Engineer: The target is a YCII-related domain-containing protein from Bacillaceae.

Target sequence: MNKFVVFLKGKRNGKLDSSLLARHIEHLRQLNRAGQMVIAGPLKNNEQAMIILNCNGIDEAIRLVEKDPFIKEKYYITYDINELIVANEENNWLMDNSQTKGNLVH

Starting minibinder: SPKTLEELLREFVAGMLEDEATLLAVKRNGKVHVVLWGKDVDPDDVFEQLRQMIREYAADDPEEEREALALLDELEARYKRARGL

This is the structural model for those sequences.
Amino acid sequence: MNKFVVFLKGKRNGKLDSSLLARHIEHLRQLNRAGQMVIAGPLKNNEQAMIILNCNGIDEAIRLVEKDPFIKEKYYITYDINELIVANEENNWLMDNSQTKGNLVH
Amino acid sequence: SPKTLEELLREFVAGMLEDEATLLAVKRNGKVHVVLWGKDVDPDDVFEQLRQMIREYAADDPEEEREALALLDELEARYKRARGL
């Protein structure tokens, strides 16, 4: 299982009703029950939302985003996805990770 | 061979003119960008999202960015003329 950072963008003002919101919430509940969502929420700028997905690859991440009623109904009309390389104590905060080493200067 | 950003932009706007639900998806440096069209969407919102995507996608290639933005300006003008806007 890998982590994918999703930003939902291009929000359409005036296109959110209570039915659409309820369907979106049920989508989030389903992701959560399946262990497919780490965290999600709107950003304070009121223009974007962020979701961190837990799934097997970029193709699955795209499928999960496309199932979101906010995407199906185009409440958000654009999104991007990038894979997160998790840093934690177990991997020494990526000190020996090849991407980190490639970015080091001497 | 894979389609260029210019070919994808032309196809996306052609889909807009046909009132077809369409999407544009591009990948660079591991990041996937998607822009969506459906006929109840304000075309001005879509053209602004396409501009934002181009600036992110081509951030490291100023010539590619300029060419894609210039093409998009032309496609938007064609779209608006065809729609009487």

Analyst: All structures here are computer models, and the binding effects are predicted from them, not measured.

Engineer: Glutamate in place of the binder's Val41: keep or toss?

Analyst: Toss; predicted binding is far worse. This loop valine rests against the target's Arg12, Lys74 and Ile77, whereas the mutant cannot be placed reliably on the target. Despite the positive charges nearby, the site probably needs a nonpolar side chain.

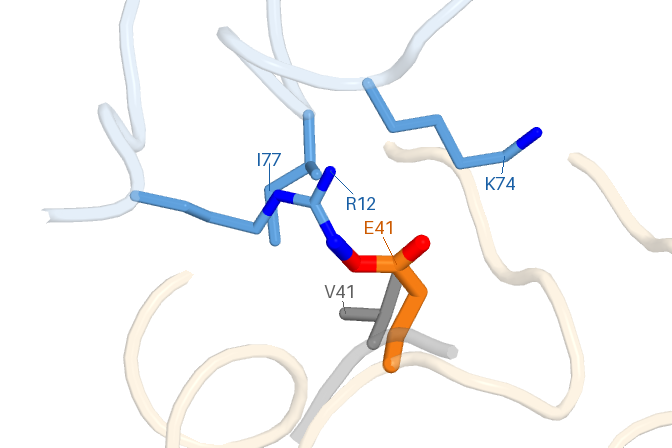
Glutamate (orange) in place of the binder's Val41 (gray), with the target's Arg12, Lys74 and Ile77 (blue). The close-ups each come from a single predicted structure, whose polar contacts are dashed; only those that persist from model to model count as bonds in the text.

Engineer: Explain what threonine in place of the binder's Asp40 does.

Analyst: It greatly impairs modelled binding. The loop aspartate forms a salt bridge and a backbone hydrogen bond with the target's Arg12. With threonine, no dependable binding arrangement emerges, perhaps because the negative charge helps anchor the loop.

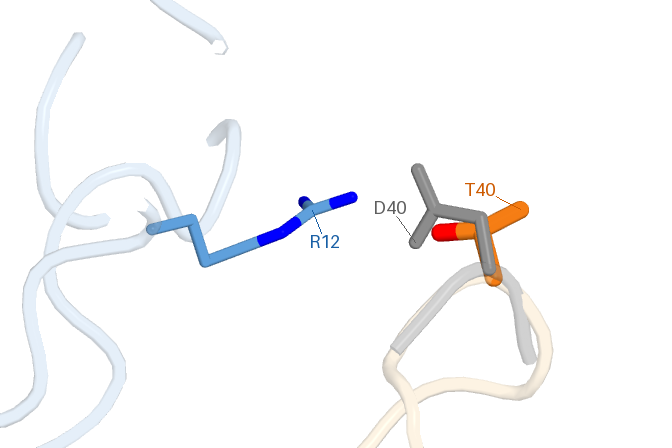
Threonine in place of the binder's Asp40, with the target's Arg12.

Engineer: Is it bad news to give the binder tyrosine in place of Lys31 and asparagine in place of Asp40?

Analyst: Yes, predicted binding is much worse. On the second strand, tyrosine adds contact with the target's Ile81 but gives up lysine's salt bridge to Asp80. Asparagine only grazes the target's Arg12. Either loss could contribute.

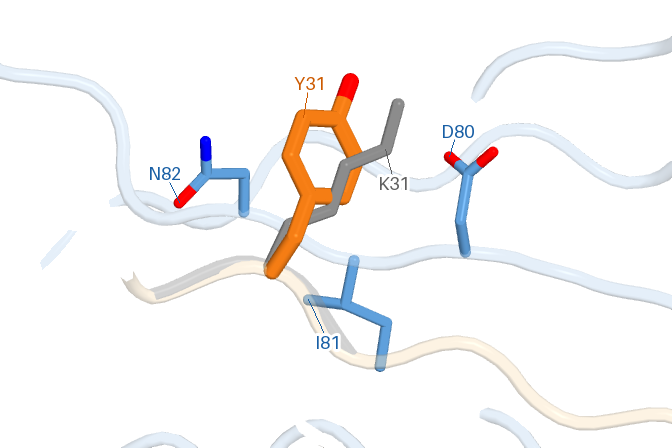
Tyrosine in place of the binder's Lys31, with the target's Asp80, Ile81 and Asn82.

Engineer: Which way does affinity move with leucine in place of the binder's Val35?

Analyst: Downward, in the prediction. This second-strand valine scarcely reaches the target's Ile77 and Thr78, while leucine settles against Thr78. That added contact doesn't explain the decline.

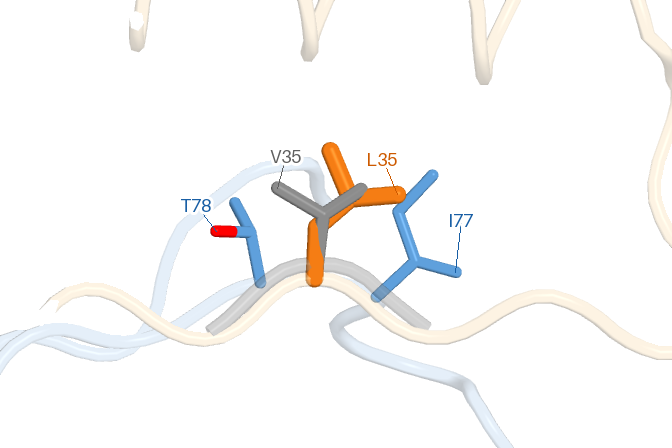
Leucine in place of the binder's Val35, with the target's Ile77 and Thr78.

Engineer: Lysine in place of the binder's Arg28, with phenylalanine in place of Leu36: keep or toss?

Analyst: Toss; computed binding worsens sharply. Neither loop residue at 28 holds a contact with the target. On the second strand, phenylalanine keeps leucine's contacts with the target's Ile77 and adds Ile71, Lys74 and Tyr79. The rigid ring may fit awkwardly, but the mutations' effects can't be separated.

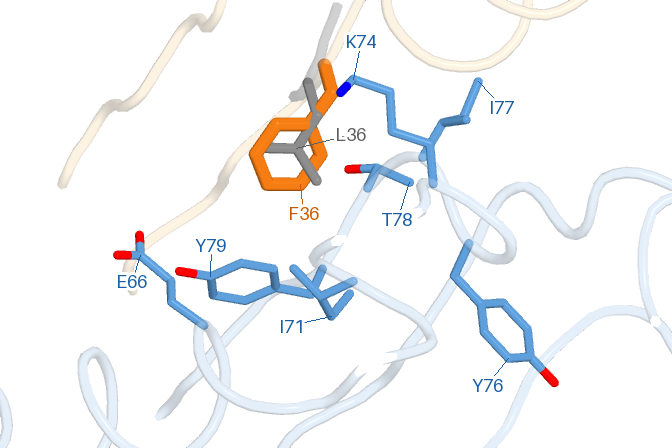
Phenylalanine in place of the binder's Leu36, with target residues including Ile71, Lys74, Ile77 and Tyr79.

Engineer: What does methionine in place of the binder's Leu36 do?

Analyst: It enhances predicted binding, so this mutant becomes the template for further mutations. Methionine keeps the backbone hydrogen bond and packing with the target's Ile77 and reaches Ile71 and Tyr79. Its flexible chain plausibly suits this hydrophobic patch. Meanwhile, the binder's Gln49 takes over from Val34 in hydrogen bonding to the target's Thr78.

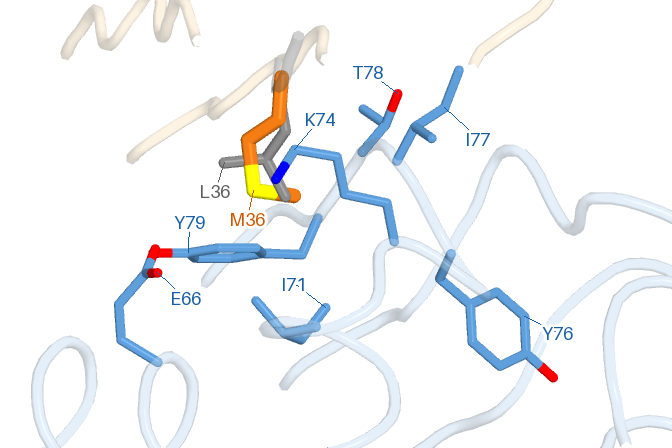
Methionine in place of the binder's Leu36, with target residues including Ile71, Ile77 and Tyr79.

Engineer: Is glutamine in place of the binder's Lys31 bad news?

Analyst: Yes, modelled binding weakens. Glutamine still touches the target's Asn82 but loses the packing and salt bridge with Asp80. The binder's His33 now meets that aspartate, apparently without compensating.

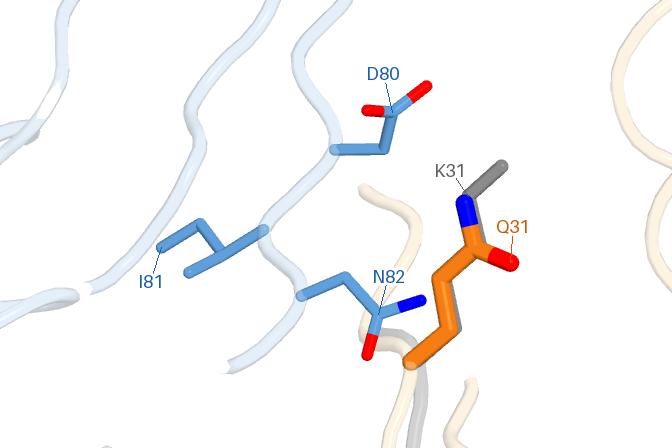
Glutamine in place of the binder's Lys31, with the target's Asp80, Ile81 and Asn82.

Engineer: Where does affinity go with isoleucine in place of the binder's Glu56?

Analyst: Steeply downward, by prediction. This second-helix glutamate forms a salt bridge with the target's Lys9; isoleucine makes no lasting contact. The binder's Lys31 also lets go of the target's Asp80, and hydrogen bonds to Thr78 rearrange. Glutamate's attraction to Lys9 seems to outweigh any repulsion from nearby Asp80.

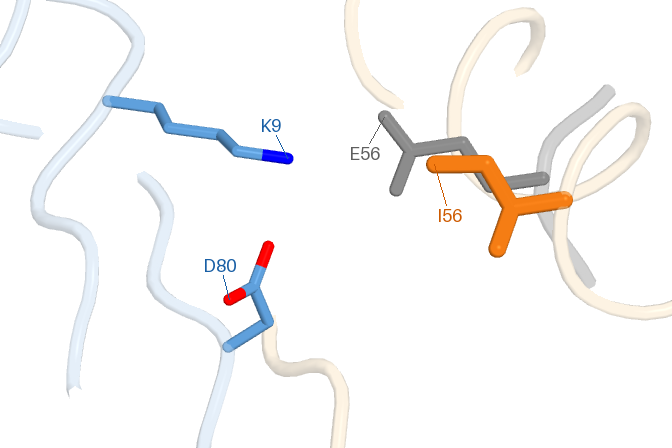
Isoleucine in place of the binder's Glu56, with the target's Lys9 and Asp80.

Engineer: Serine in place of the binder's Asp40: keep or toss?

Analyst: Toss; predicted binding worsens. In this template, aspartate shows only the backbone hydrogen bond to the target's Arg12, and serine retains it, so the contacts offer no explanation. Longer-range attraction to the arginine may matter, which would fit the threonine and asparagine mutants too.

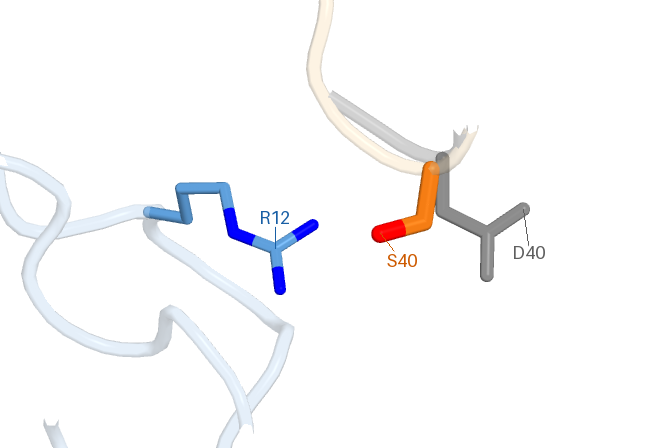
Serine in place of the binder's Asp40, with the target's Arg12.

Engineer: Explain what isoleucine in place of Val41 and leucine in place of Asp45 do for the binder.

Analyst: Together they enhance computed binding, and both enter the template. Isoleucine keeps valine's partners. On the second helix, aspartate only brushes the target's Arg12 and Ile77, whereas leucine lies against Gly10 and Ile77. The binder's Met36 trades the target's Tyr79 for Lys74. Better nonpolar coverage of Ile77 may help, though neither mutation can be credited alone.

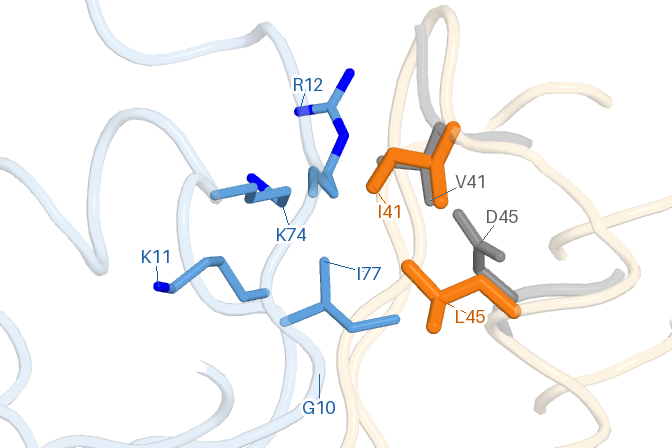
Isoleucine and leucine in place of the binder's Val41 and Asp45, with the target's Gly10, Lys11, Arg12, Lys74 and Ile77.

Engineer: Is proline in place of the binder's Gly38 bad news?

Analyst: Yes, binding is expected to weaken. Proline presses on the target's Lys74, which this second-strand glycine hardly reaches. But the binder's Asp40 loses its hydrogen bond to the target's Arg12, and the binder's Ile41 leaves that lysine. Proline's constrained backbone may distort the adjoining loop.

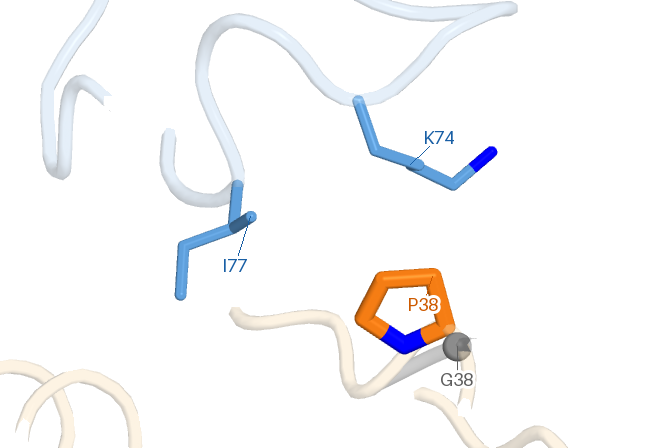
Proline in place of the binder's Gly38, with the target's Lys74 and Ile77.

Engineer: Which direction does affinity take with arginine in place of the binder's Leu24?

Analyst: Upward, in the model, making this the template. The first-strand leucine has no persistent target contact, while arginine's long, positive side chain forms a salt bridge with the target's Glu66. That likely explains the gain, even though the binder's Lys31 loses its bridge to the target's Asp80.

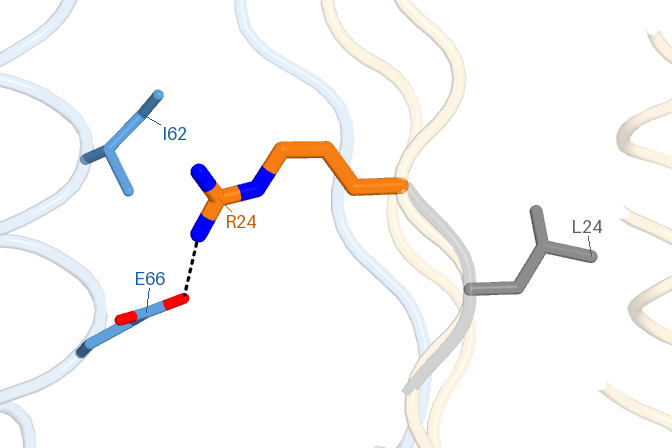
Arginine in place of the binder's Leu24, with the target's Ile62 and Glu66.

Engineer: Aspartate in place of the binder's Glu20, with leucine in place of Met36: keep or toss?

Analyst: Either; predicted binding is about the same, and the template stays. Both acidic residues at first-strand position 20 merely skim the target's Lys74. Leucine loses the target's Ile71 but holds Lys74 and Ile77. Methionine's earlier advantage may depend on its surroundings, or aspartate may offset its loss.

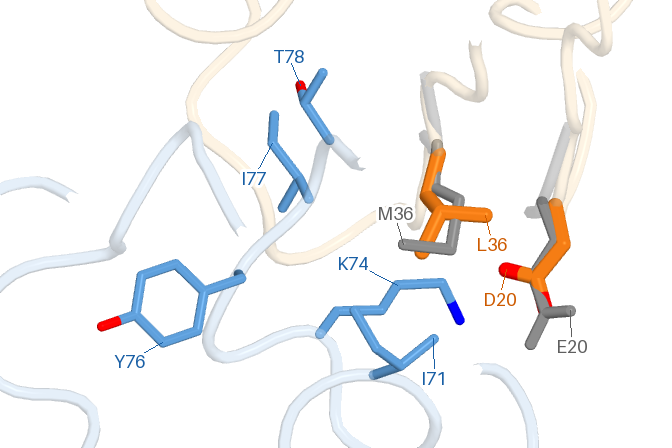
Leucine in place of the binder's Met36 and aspartate in place of Glu20, with target residues including Ile71, Lys74 and Ile77.

Engineer: What does tyrosine in place of the binder's Lys31 do alone?

Analyst: It leaves modelled binding essentially unchanged, so lysine stays. Tyrosine preserves contact with the target's Asp80 and Asn82 and adds Ile81, and lysine now has no salt bridge to lose. This hints that asparagine at 40 drives the earlier paired decline, although the template differs.

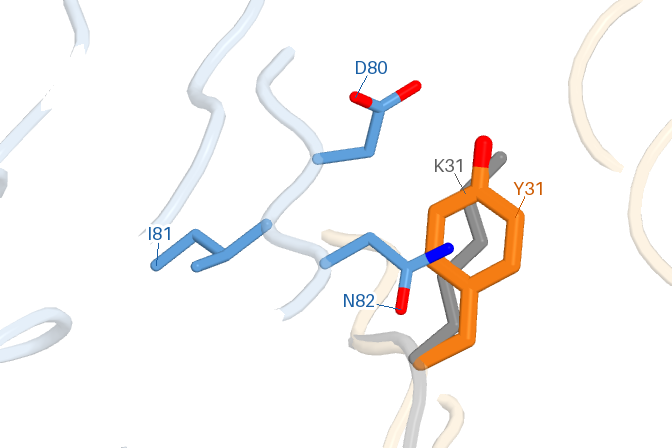
Tyrosine in place of the binder's Lys31, with the target's Asp80, Ile81 and Asn82.

Engineer: Is histidine in place of the binder's Gln49 bad news?

Analyst: Neither good nor bad for predicted binding; glutamine stays. On the second helix, histidine still touches the target's Gly10 and Thr78 but loses the hydrogen bonds to both and the contact with Ile77. The binder's Asp40 also loses its hydrogen bond. New contacts may compensate: the binder's Val34 bonds to the target's Thr78, and Leu45 meets the target's Arg12.

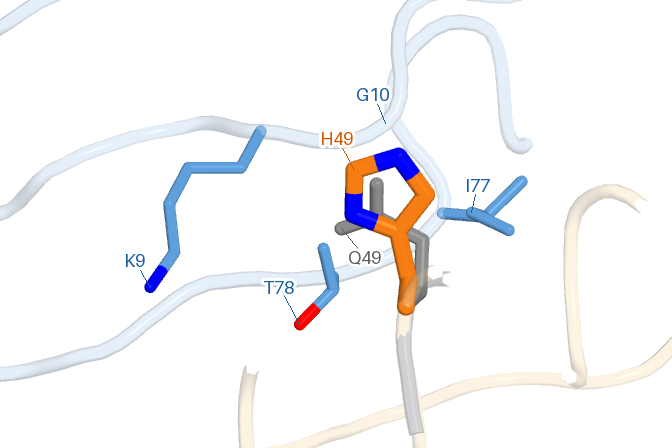
Histidine in place of the binder's Gln49, with the target's Lys9, Gly10, Ile77 and Thr78.

Engineer: Which way does affinity move with tyrosine in place of the binder's Val34?

Analyst: Downward, as computed. Both second-strand residues pack against the target's Tyr79 and pair with its backbone. However, the binder's Met36 loses the target's Ile71, suggesting that the larger ring disturbs neighbouring packing.

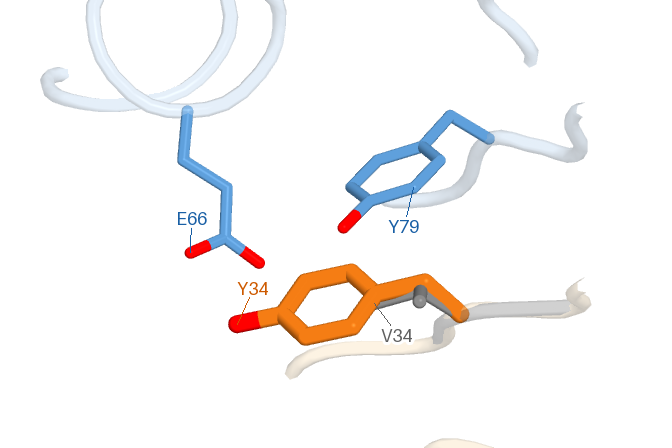
Tyrosine in place of the binder's Val34, with the target's Glu66 and Tyr79.

Engineer: Which design is best overall?

Analyst: The template carrying Arg24, Met36, Ile41 and Leu45. It is predicted to bind far better than the starting design, with a confidently modelled interface.

Final sequence: SPKTLEELLREFVAGMLEDEATLRAVKRNGKVHVVMWGKDIDPDLVFEQLRQMIREYAADDPEEEREALALLDELEARYKRARGL

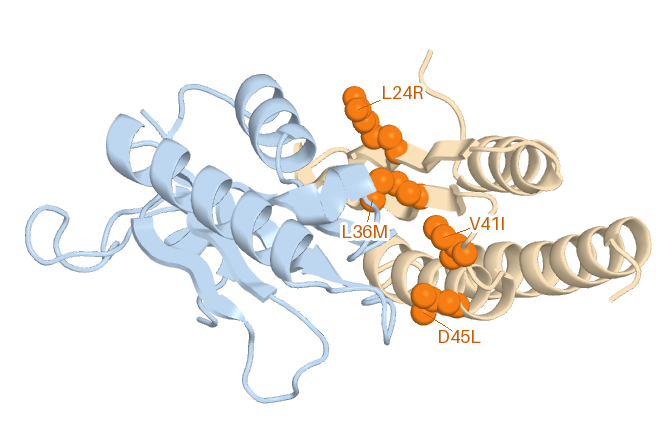
The final complex, with the target pale blue, the binder pale orange and the changed side chains as orange spheres.

Engineer: What does this target want from a binder?

Analyst: The predictions favor a strand whose backbone at binder positions 32, 34 and 36 pairs with the target's Ile81, Tyr79 and Ile77. Its side chains are nonpolar: valine at 32 and 34, and methionine at 36, where leucine may also serve. The binder's Ile41 and Leu45 together extend the packing around the target's Ile77.

Around that core, they favor complementary charges: the binder's Arg24, Asp40 and Glu56 facing the target's Glu66, Arg12 and Lys9, respectively. In the final template, position 31 accepts lysine or tyrosine, and 49 glutamine or histidine.

They disfavor neutral replacements at binder positions 40 and 56, glutamate at 41, glutamine at 31 and proline at 38. Extra bulk at 34, 35 and possibly 36 also fares poorly, even where it adds contact with the target.